# Fitting a nanobody to a mixed polar and hydrophobic site

A surface that mixes hydrocarbon side chains with hydroxyls and acids poses a double problem: a binder must cover the greasy parts while compensating polar groups for the water they lose. Here that surface belonged to the antitoxin Xre/MbcA/ParS-like toxin-binding domain-containing protein from Phyllobacteriaceae, and the binder was a 122-residue nanobody.

Target sequence: MTVRAETAVINSLKSSGFTLPEITRLVVSKRSLERRQQNREPLSATESDRALRLSRIHDHAVRVFGSAEKANRWLRKPSRALDGVVPLDLLASETGAHIVDSELHAIDHGMFA

Starting nanobody: QVQLVESGGGLVQAGASLRLSCAASGSFSGVRILGMGWYRQAPGKQRELVAAIDNGNGYTNYADSVKGRFTISRDRAKNMVYLQMNSLKPEDTAVYYCNFAVIRGKRLVESWGQGTQVTVSS

The predicted pose of the binder on its target:
């Protein structure tokens, strides 16, 4: 069962270091966000899942790198282990997010590709 | 240009097992497979991830509702991904889709199959 998150979760993502353009690309379109805020509606189930995905991956990266600054830098740099793909770009899907999680797990356990 | 075909679905009684297969074919030129997933969509519900596996290390993840009952695996030589489904329940009834997450031109692109129906009767 998917819980619908309030739009205030967007502020939490911003506090974690995600920019509004990144959030409107990965979580909820700008038009939909504006409508939901105007109407005081929660995010859809799908949008809430996307927000939770970003939060989960960010938390994992912070645990691996030890700081939000390092986590945010890693997420936005092309990754050699991922053939030059920027990890943040993989967070557009659950399969992509799993690939990022796998790479974070490998880094945490000293496994470099 | 990667085409995915699922197979192995059907009608079974609760408690039974099924094994889903997904075959990838077509042109892999300029495409690198990063990972694969199985998703499902029950009537009136949104498509949800069931299991994922990365193509490199084989690291897996599962939805909570299927942990301990379902196993994802892959055969890299044959470009196949499998979902072993044990202890099936009526709530597992859905169309199951495989997907491959691939890189083309440094962009993530997902290829999807047509789906295979799994129906679990009580």
């Amino acid at each position: 069962m998917t819980v619908r998150a309030e739009t205030a979760v967007i502020n939490s993502l911003k506090s974690s270091g995600f920019t509004l353009p990144e959030i409107t690309r990965l979580v909820v379109s700008k038009r939909s966000l504006e409508r939901r805020q105007q109407n005081r509606e929660p995010l859809s189930a799908t949008e809430s899942d996307r927000a939770l995905r970003l939060s989960r991956i960010h938390d994992h990266a912070v645990r691996v790198f030890g700081s939000a600054e390092k986590a945010n830098r890693w997420l936005r740099k092309p990754s050699r282990a991922l053939d030059g793909v920027v990890p943040l770009d993989l967070l557009a899907s659950e399969t992509g997010a799993h690939i990022v999680d796998s790479e974070l797990h490998a880094i945490d356990h000293g496994m470099f590709a | 240009q990667v085409q995915l075909v699922e197979s192995g679905g059907g009608l079974v009684q609760a408690g039974a097992s099924l094994r889903l297969s997904c075959a990838a074919s077509g042109s892999f030129s300029g495409v690198r497979i990063l990972g694969m997933g199985w998703y499902r969509q029950a009537p009136g519900k949104q498509r949800e991830l069931v299991a994922a596996i990365d193509n490199g290390n084989g690291y897996t993840n599962y939805a909570d509702s299927v942990k301990g009952r379902f196993t994802i695996s892959r055969d890299r030589a044959k470009n196949m991904v499998y979902l072993q489904m044990n202890s099936l329940k009526p709530e597992d009834t859905a169309v199951y889709y495989c997907n491959f997450a691939v890189i083309r031109g440094k962009r993530l692109v997902e290829s999807w199959g047509q789906g295979t129906q799994v129906t679990v009767s009580s």

All structures and outcomes here were computed predictions, not laboratory measurements. Each variant was built on and compared with the reference, meaning the best design so far. Residues are numbered sequentially along each chain, not by an antibody scheme, and mutations always belong to the binder.

## 1. A101D

Ala101 in CDR3 only grazed target Thr95 and Ile99. A101D was expected to weaken binding greatly. No reliable pose emerged, perhaps because a carboxylate here would lose water without gaining a countercharge.

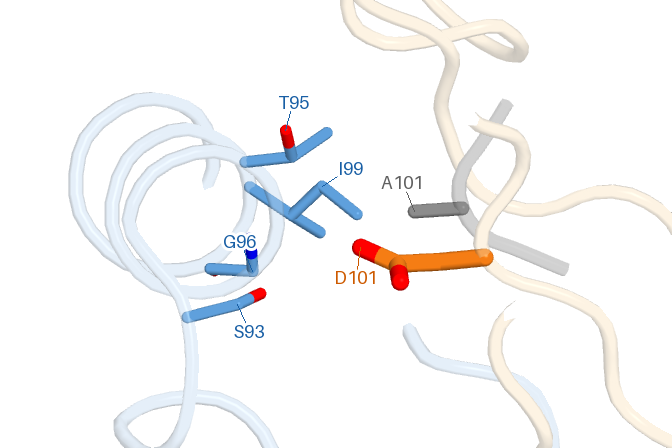
A101D, with the old side chain gray, the new one orange, and target Ser93, Thr95, Gly96 and Ile99 blue. Throughout, dashed lines are the polar contacts of just the one model drawn; the text goes by what most predictions agree on, which may be fewer bonds.

## 2. R32V + D54V

Arg32 in CDR1 formed a salt bridge with target Asp83, and Asp54 in CDR2 hydrogen-bonded to target Ser102. The predicted verdict on R32V + D54V was worse binding. The valines lay against target Asp83 and Ile99, respectively, but this packing apparently could not replace the lost polar bonds.

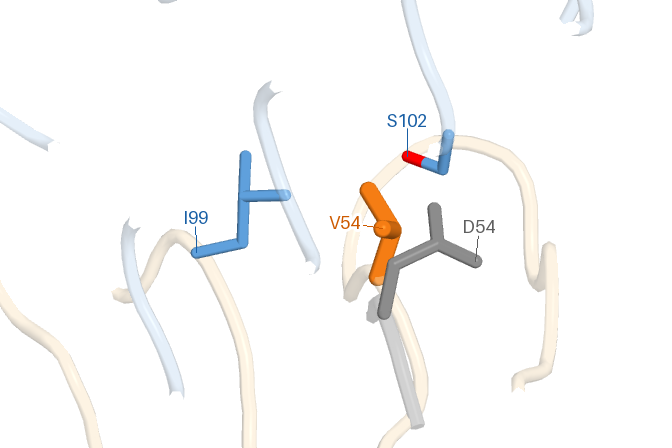
D54V beside target Ile99 and Ser102.

## 3. L108A

Leu108 in CDR3 rested against target Leu90. Our model estimated that L108A boosted binding, making this variant the reference. Alanine kept that contact and also met target Val85. A shorter side chain may have let the loop settle closer to this hydrophobic patch.

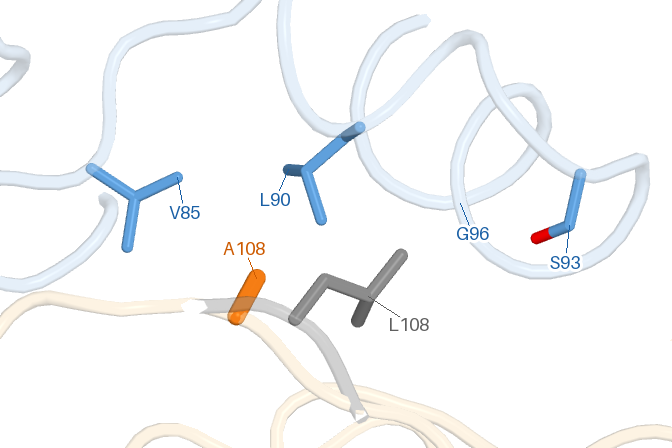
L108A with target Val85, Leu90, Ser93 and Gly96.

## 4. G35A + K106R

Gly35 in CDR1 brushed target Thr95 and Ile99, while Lys106 in CDR3 skimmed target Asp83 and Val85. G35A + K106R was expected to improve binding, and both mutations joined L108A in the reference.

Ala35 packed against target Ile99, while Arg106 stayed peripheral. Binder Arg32 and Gln46 gained hydrogen bonds to the backbones of target Ala81 and Thr46, respectively, although some packing elsewhere disappeared, including binder Ala108 against target Val85. The added methyl plausibly filled a gap, but neither mutation was tested alone.

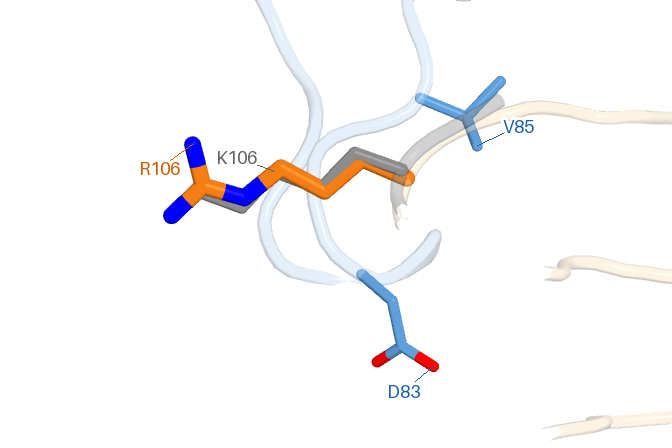
K106R near target Asp83 and Val85.

## 5. R106M + E110N

Arg106 lightly touched target Asp83, Gly84 and Val85, and Glu110 in CDR3 hydrogen-bonded to target Ser93. For R106M + E110N, the computed verdict was that binding worsened. Asn110 kept the hydrogen bond and Met106 remained at the edge, so the contacts did not explain the decline.

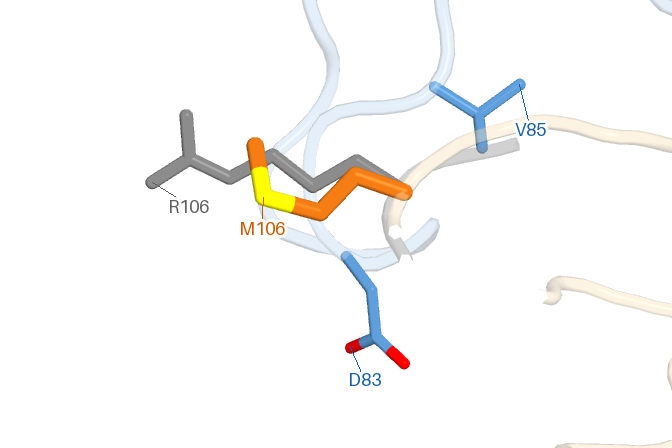
R106M near target Asp83 and Val85.

## 6. I103W

Ile103 in CDR3 nestled against the target loop at Leu82, Asp83 and Val85. Our model estimated that I103W sharply diminished binding. Of those partners, tryptophan kept only Val85, and binder Arg32 lost its bond to the target backbone. The broad, rigid indole probably could not follow a contour that suited isoleucine.

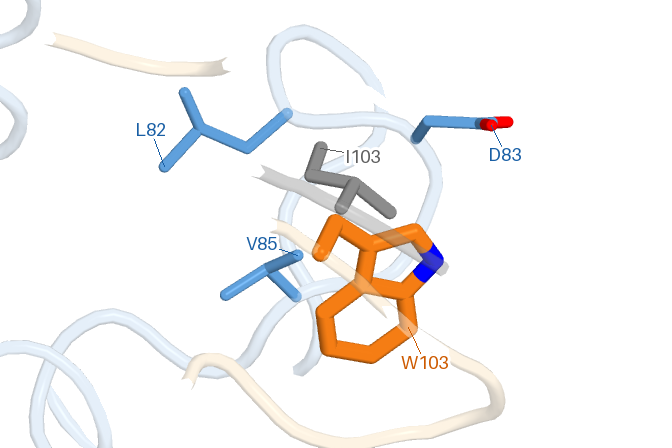
I103W with target Leu82, Asp83 and Val85.

## 7. N57T + N99G

Asn57 in CDR2 hydrogen-bonded to target Ser102, as Asn99 in CDR3 did to target Thr95. N57T + N99G was expected to weaken binding substantially. Both replacements scarcely reached those partners. Binder Glu110 picked up a bond to target Thr95, which seemingly did not make up for the missing amides.

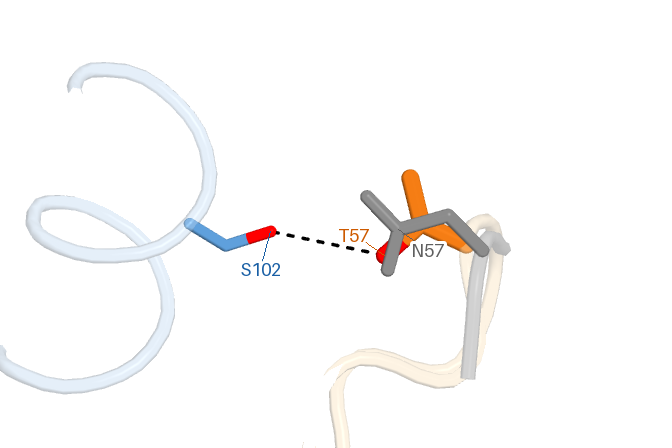
N57T beside target Ser102.

## 8. A101R

Ala101 made only glancing contact with target Thr95. The predicted verdict on A101R was far worse binding. As with aspartate, the model found no dependable pose, suggesting that this position had little tolerance for a larger, charged side chain of either sign.

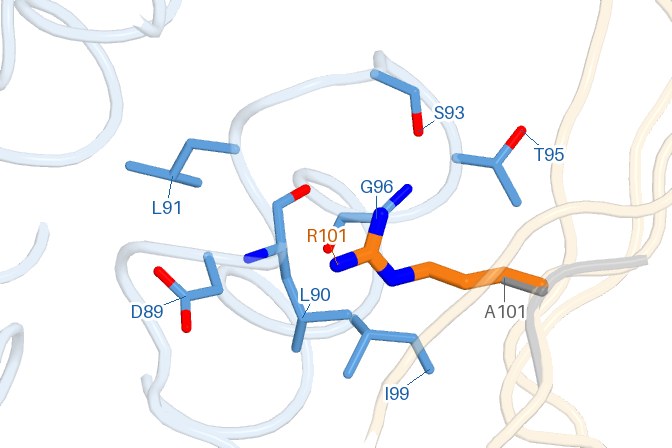
A101R laid onto the earlier design's pose, amid target residues including Leu90, Thr95 and Ile99.

## 9. D54E + R106H

Asp54 bonded to target Ser102, packed against target Ile99 and lay near the like charge of target Glu103. Arg106 skirted the target loop around Asp83. Our model estimated that D54E + R106H greatly diminished binding.

The pose shifted: Glu54 still met target Ile99 but lost the serine bond, and His106 just reached target Asp89. One extra methylene may have spoiled the hydrogen-bond geometry, though the histidine could also have contributed.

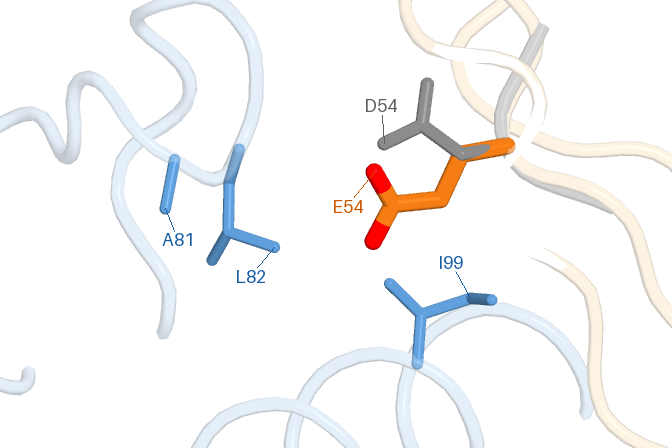
D54E with target Ala81, Leu82 and Ile99, the old binder laid onto the new pose.

## 10. L34M + E110R

Leu34 in CDR1 leaned on target Ile99, and Glu110 bonded to target Ser93. L34M + E110R was expected to weaken binding severely. The complex could not be placed with confidence. Replacing a hydrogen-bond acceptor with a long cation was the more drastic change, and so the likelier cause.

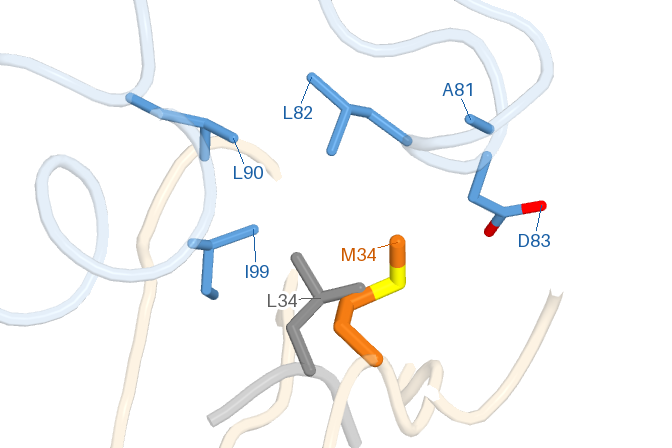
L34M with target Ala81, Leu82, Asp83, Leu90 and Ile99.

## 11. G37R

Gly37 in CDR1 sat just within reach of target Thr95. The computed verdict on G37R was much poorer binding. No trustworthy pose remained, possibly because arginine could not fit where there had been no side chain.

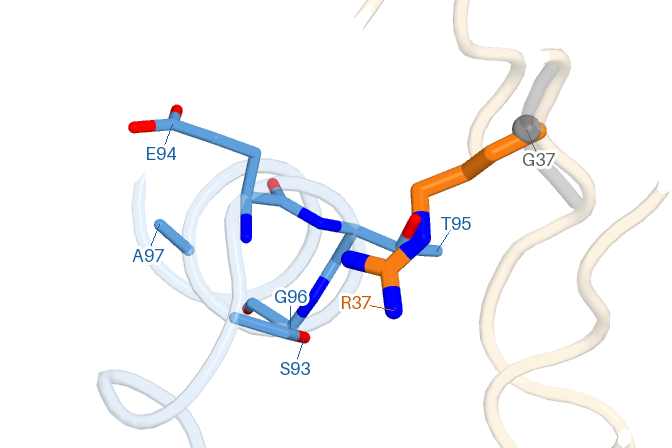
G37R laid onto the earlier design's pose, beside target Ser93 through Ala97.

## 12. R32F + D54H

Arg32 engaged the target's Asp83 side chain and Ala81 backbone, while Asp54 bonded to target Ser102. Our model estimated that R32F + D54H strongly diminished binding. There was no credible pose to inspect. Phenylalanine cannot form a salt bridge, and as with the valine pair, at least one of the original polar residues seemed important.

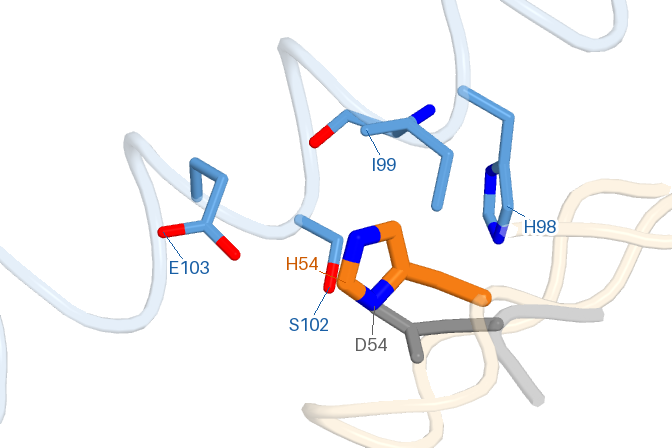
D54H laid onto the earlier design's pose, with target His98, Ile99, Ser102 and Glu103.

## 13. L34M + A108L

Leu34 contacted target Ile99, and Ala108 contacted target Leu90. L34M + A108L was expected to improve binding, and this variant became the reference.

Met34 stayed on target Ile99, while the restored Leu108 spanned target Leu90 and Ile99. Binder Tyr59 also reached target Asp101. Since shortening residue 108 had helped earlier, its preferred size probably depended on its surroundings, which now included binder Met34 and Ala35 on the same isoleucine. Alternatively, methionine may have supplied the whole gain.

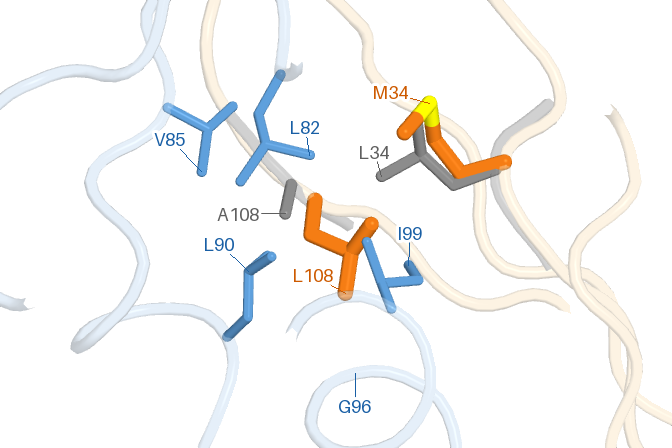
L34M + A108L with target Leu82, Val85, Leu90, Gly96 and Ile99.

## 14. Y59E + E110G

Tyr59 in CDR2 lay along the target helix at His98, Asp101, Ser102 and His105, with its own backbone bonded to His98. Glu110 bonded to target Ser93. The predicted verdict on Y59E + E110G was a large loss of binding. No convincing pose was found, plausibly because an aromatic surface and a hydrogen bond were removed together.

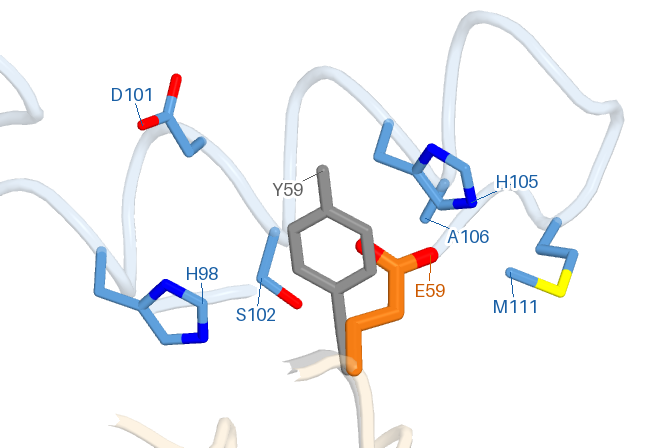
Y59E laid onto the earlier design's pose, near target residues including His98, Asp101, Ser102 and His105.

## 15. R32H + Y59H

Arg32 held target Ala81 and Asp83, while Tyr59 covered the target helix. Our model estimated that R32H + Y59H greatly diminished binding. His32 hydrogen-bonded to target Asp83 but lacked the salt bridge and backbone bond. His59 kept the helix contacts except target Asp101. Histidine, smaller and mostly neutral, appeared to be an incomplete substitute at one or both positions.

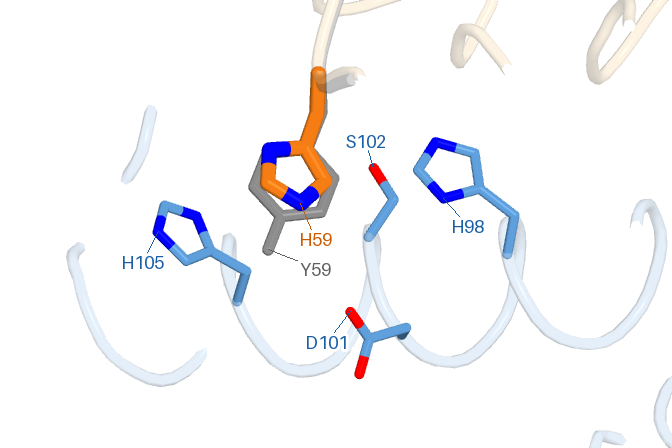
Y59H with target His98, Asp101, Ser102 and His105.

## 16. Y59H + E110D

Tyr59 spanned the target helix from His98 to His105, and Glu110 reached target Ser93. Y59H + E110D was expected to weaken binding sharply. Asp110 preserved the serine bond, but His59 made no consistent target contact, and other contacts loosened. Every variant lacking this tyrosine fared badly, which suggested that it mattered, although each carried a second mutation.

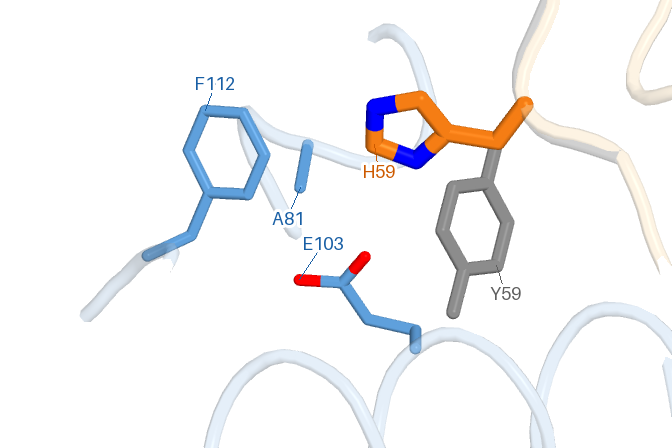
Y59H with target Ala81, Glu103 and Phe112, the old binder laid onto the new pose.

## 17. G37Y + D54N

Gly37 hardly met target Thr95, and Asp54 bonded to target Ser102. The computed verdict on G37Y + D54N was far weaker binding.

Tyr37 packed against target Thr95 and His98 and bonded to that threonine's backbone, while Asn54 bonded to target Ser102 and Glu103. However, binder Tyr39 lost its hold on target Glu94 and Thr95. The new ring may have gained its contacts by displacing a better-placed neighbor.

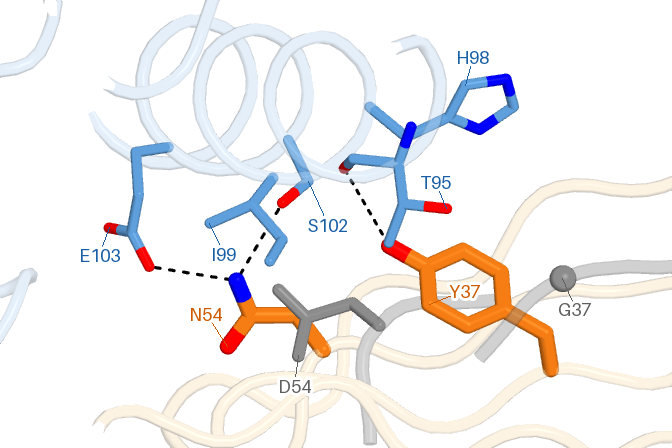
G37Y + D54N with target Thr95, His98, Ile99, Ser102 and Glu103.

## The resulting design

Variant 13 was the best overall, with a confidently modelled interface and far better predicted binding than the start. It carried L34M + G35A + K106R, with position 108 back at its original leucine.

Final nanobody: QVQLVESGGGLVQAGASLRLSCAASGSFSGVRIMAMGWYRQAPGKQRELVAAIDNGNGYTNYADSVKGRFTISRDRAKNMVYLQMNSLKPEDTAVYYCNFAVIRGRRLVESWGQGTQVTVSS

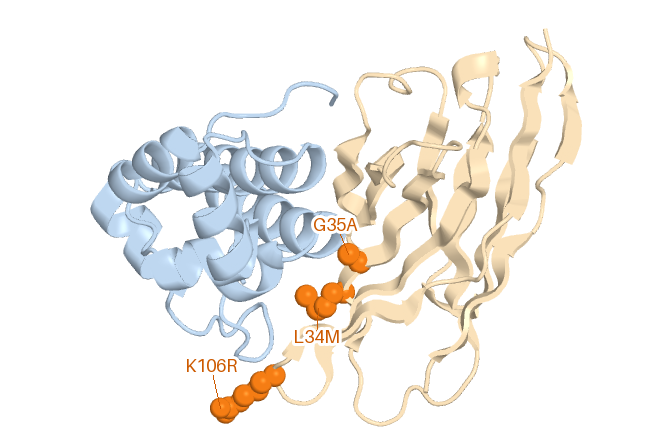
The final complex, with the target pale blue, the binder pale orange, and side chains that differ from the start as orange spheres.

## What this target wants

The predictions favored closely fitted nonpolar side chains on the hydrophobic patch: binder Met34, Ala35 and Leu108 around target Ile99, and binder Ile103 against target Leu82 and Val85. Size at binder position 108 was best judged together with nearby residues.

Around that patch, they favored keeping polar partners of the original length and charge. Binder Arg32 paired with target Asp83, binder Asp54 and Asn57 with target Ser102, binder Tyr39 and Asn99 with target Thr95, and binder Glu110 with target Ser93. Binder Gln46 bonded to target Thr46 and Asp49, and binder Tyr59 laid an aromatic ring along the target helix. Much of this support came from paired mutations, so individual contributions remained uncertain.

In the binder, the predictions disfavored charge at 101, bulk at 37, tryptophan at 103, and new contacts bought at the cost of established hydrogen bonds.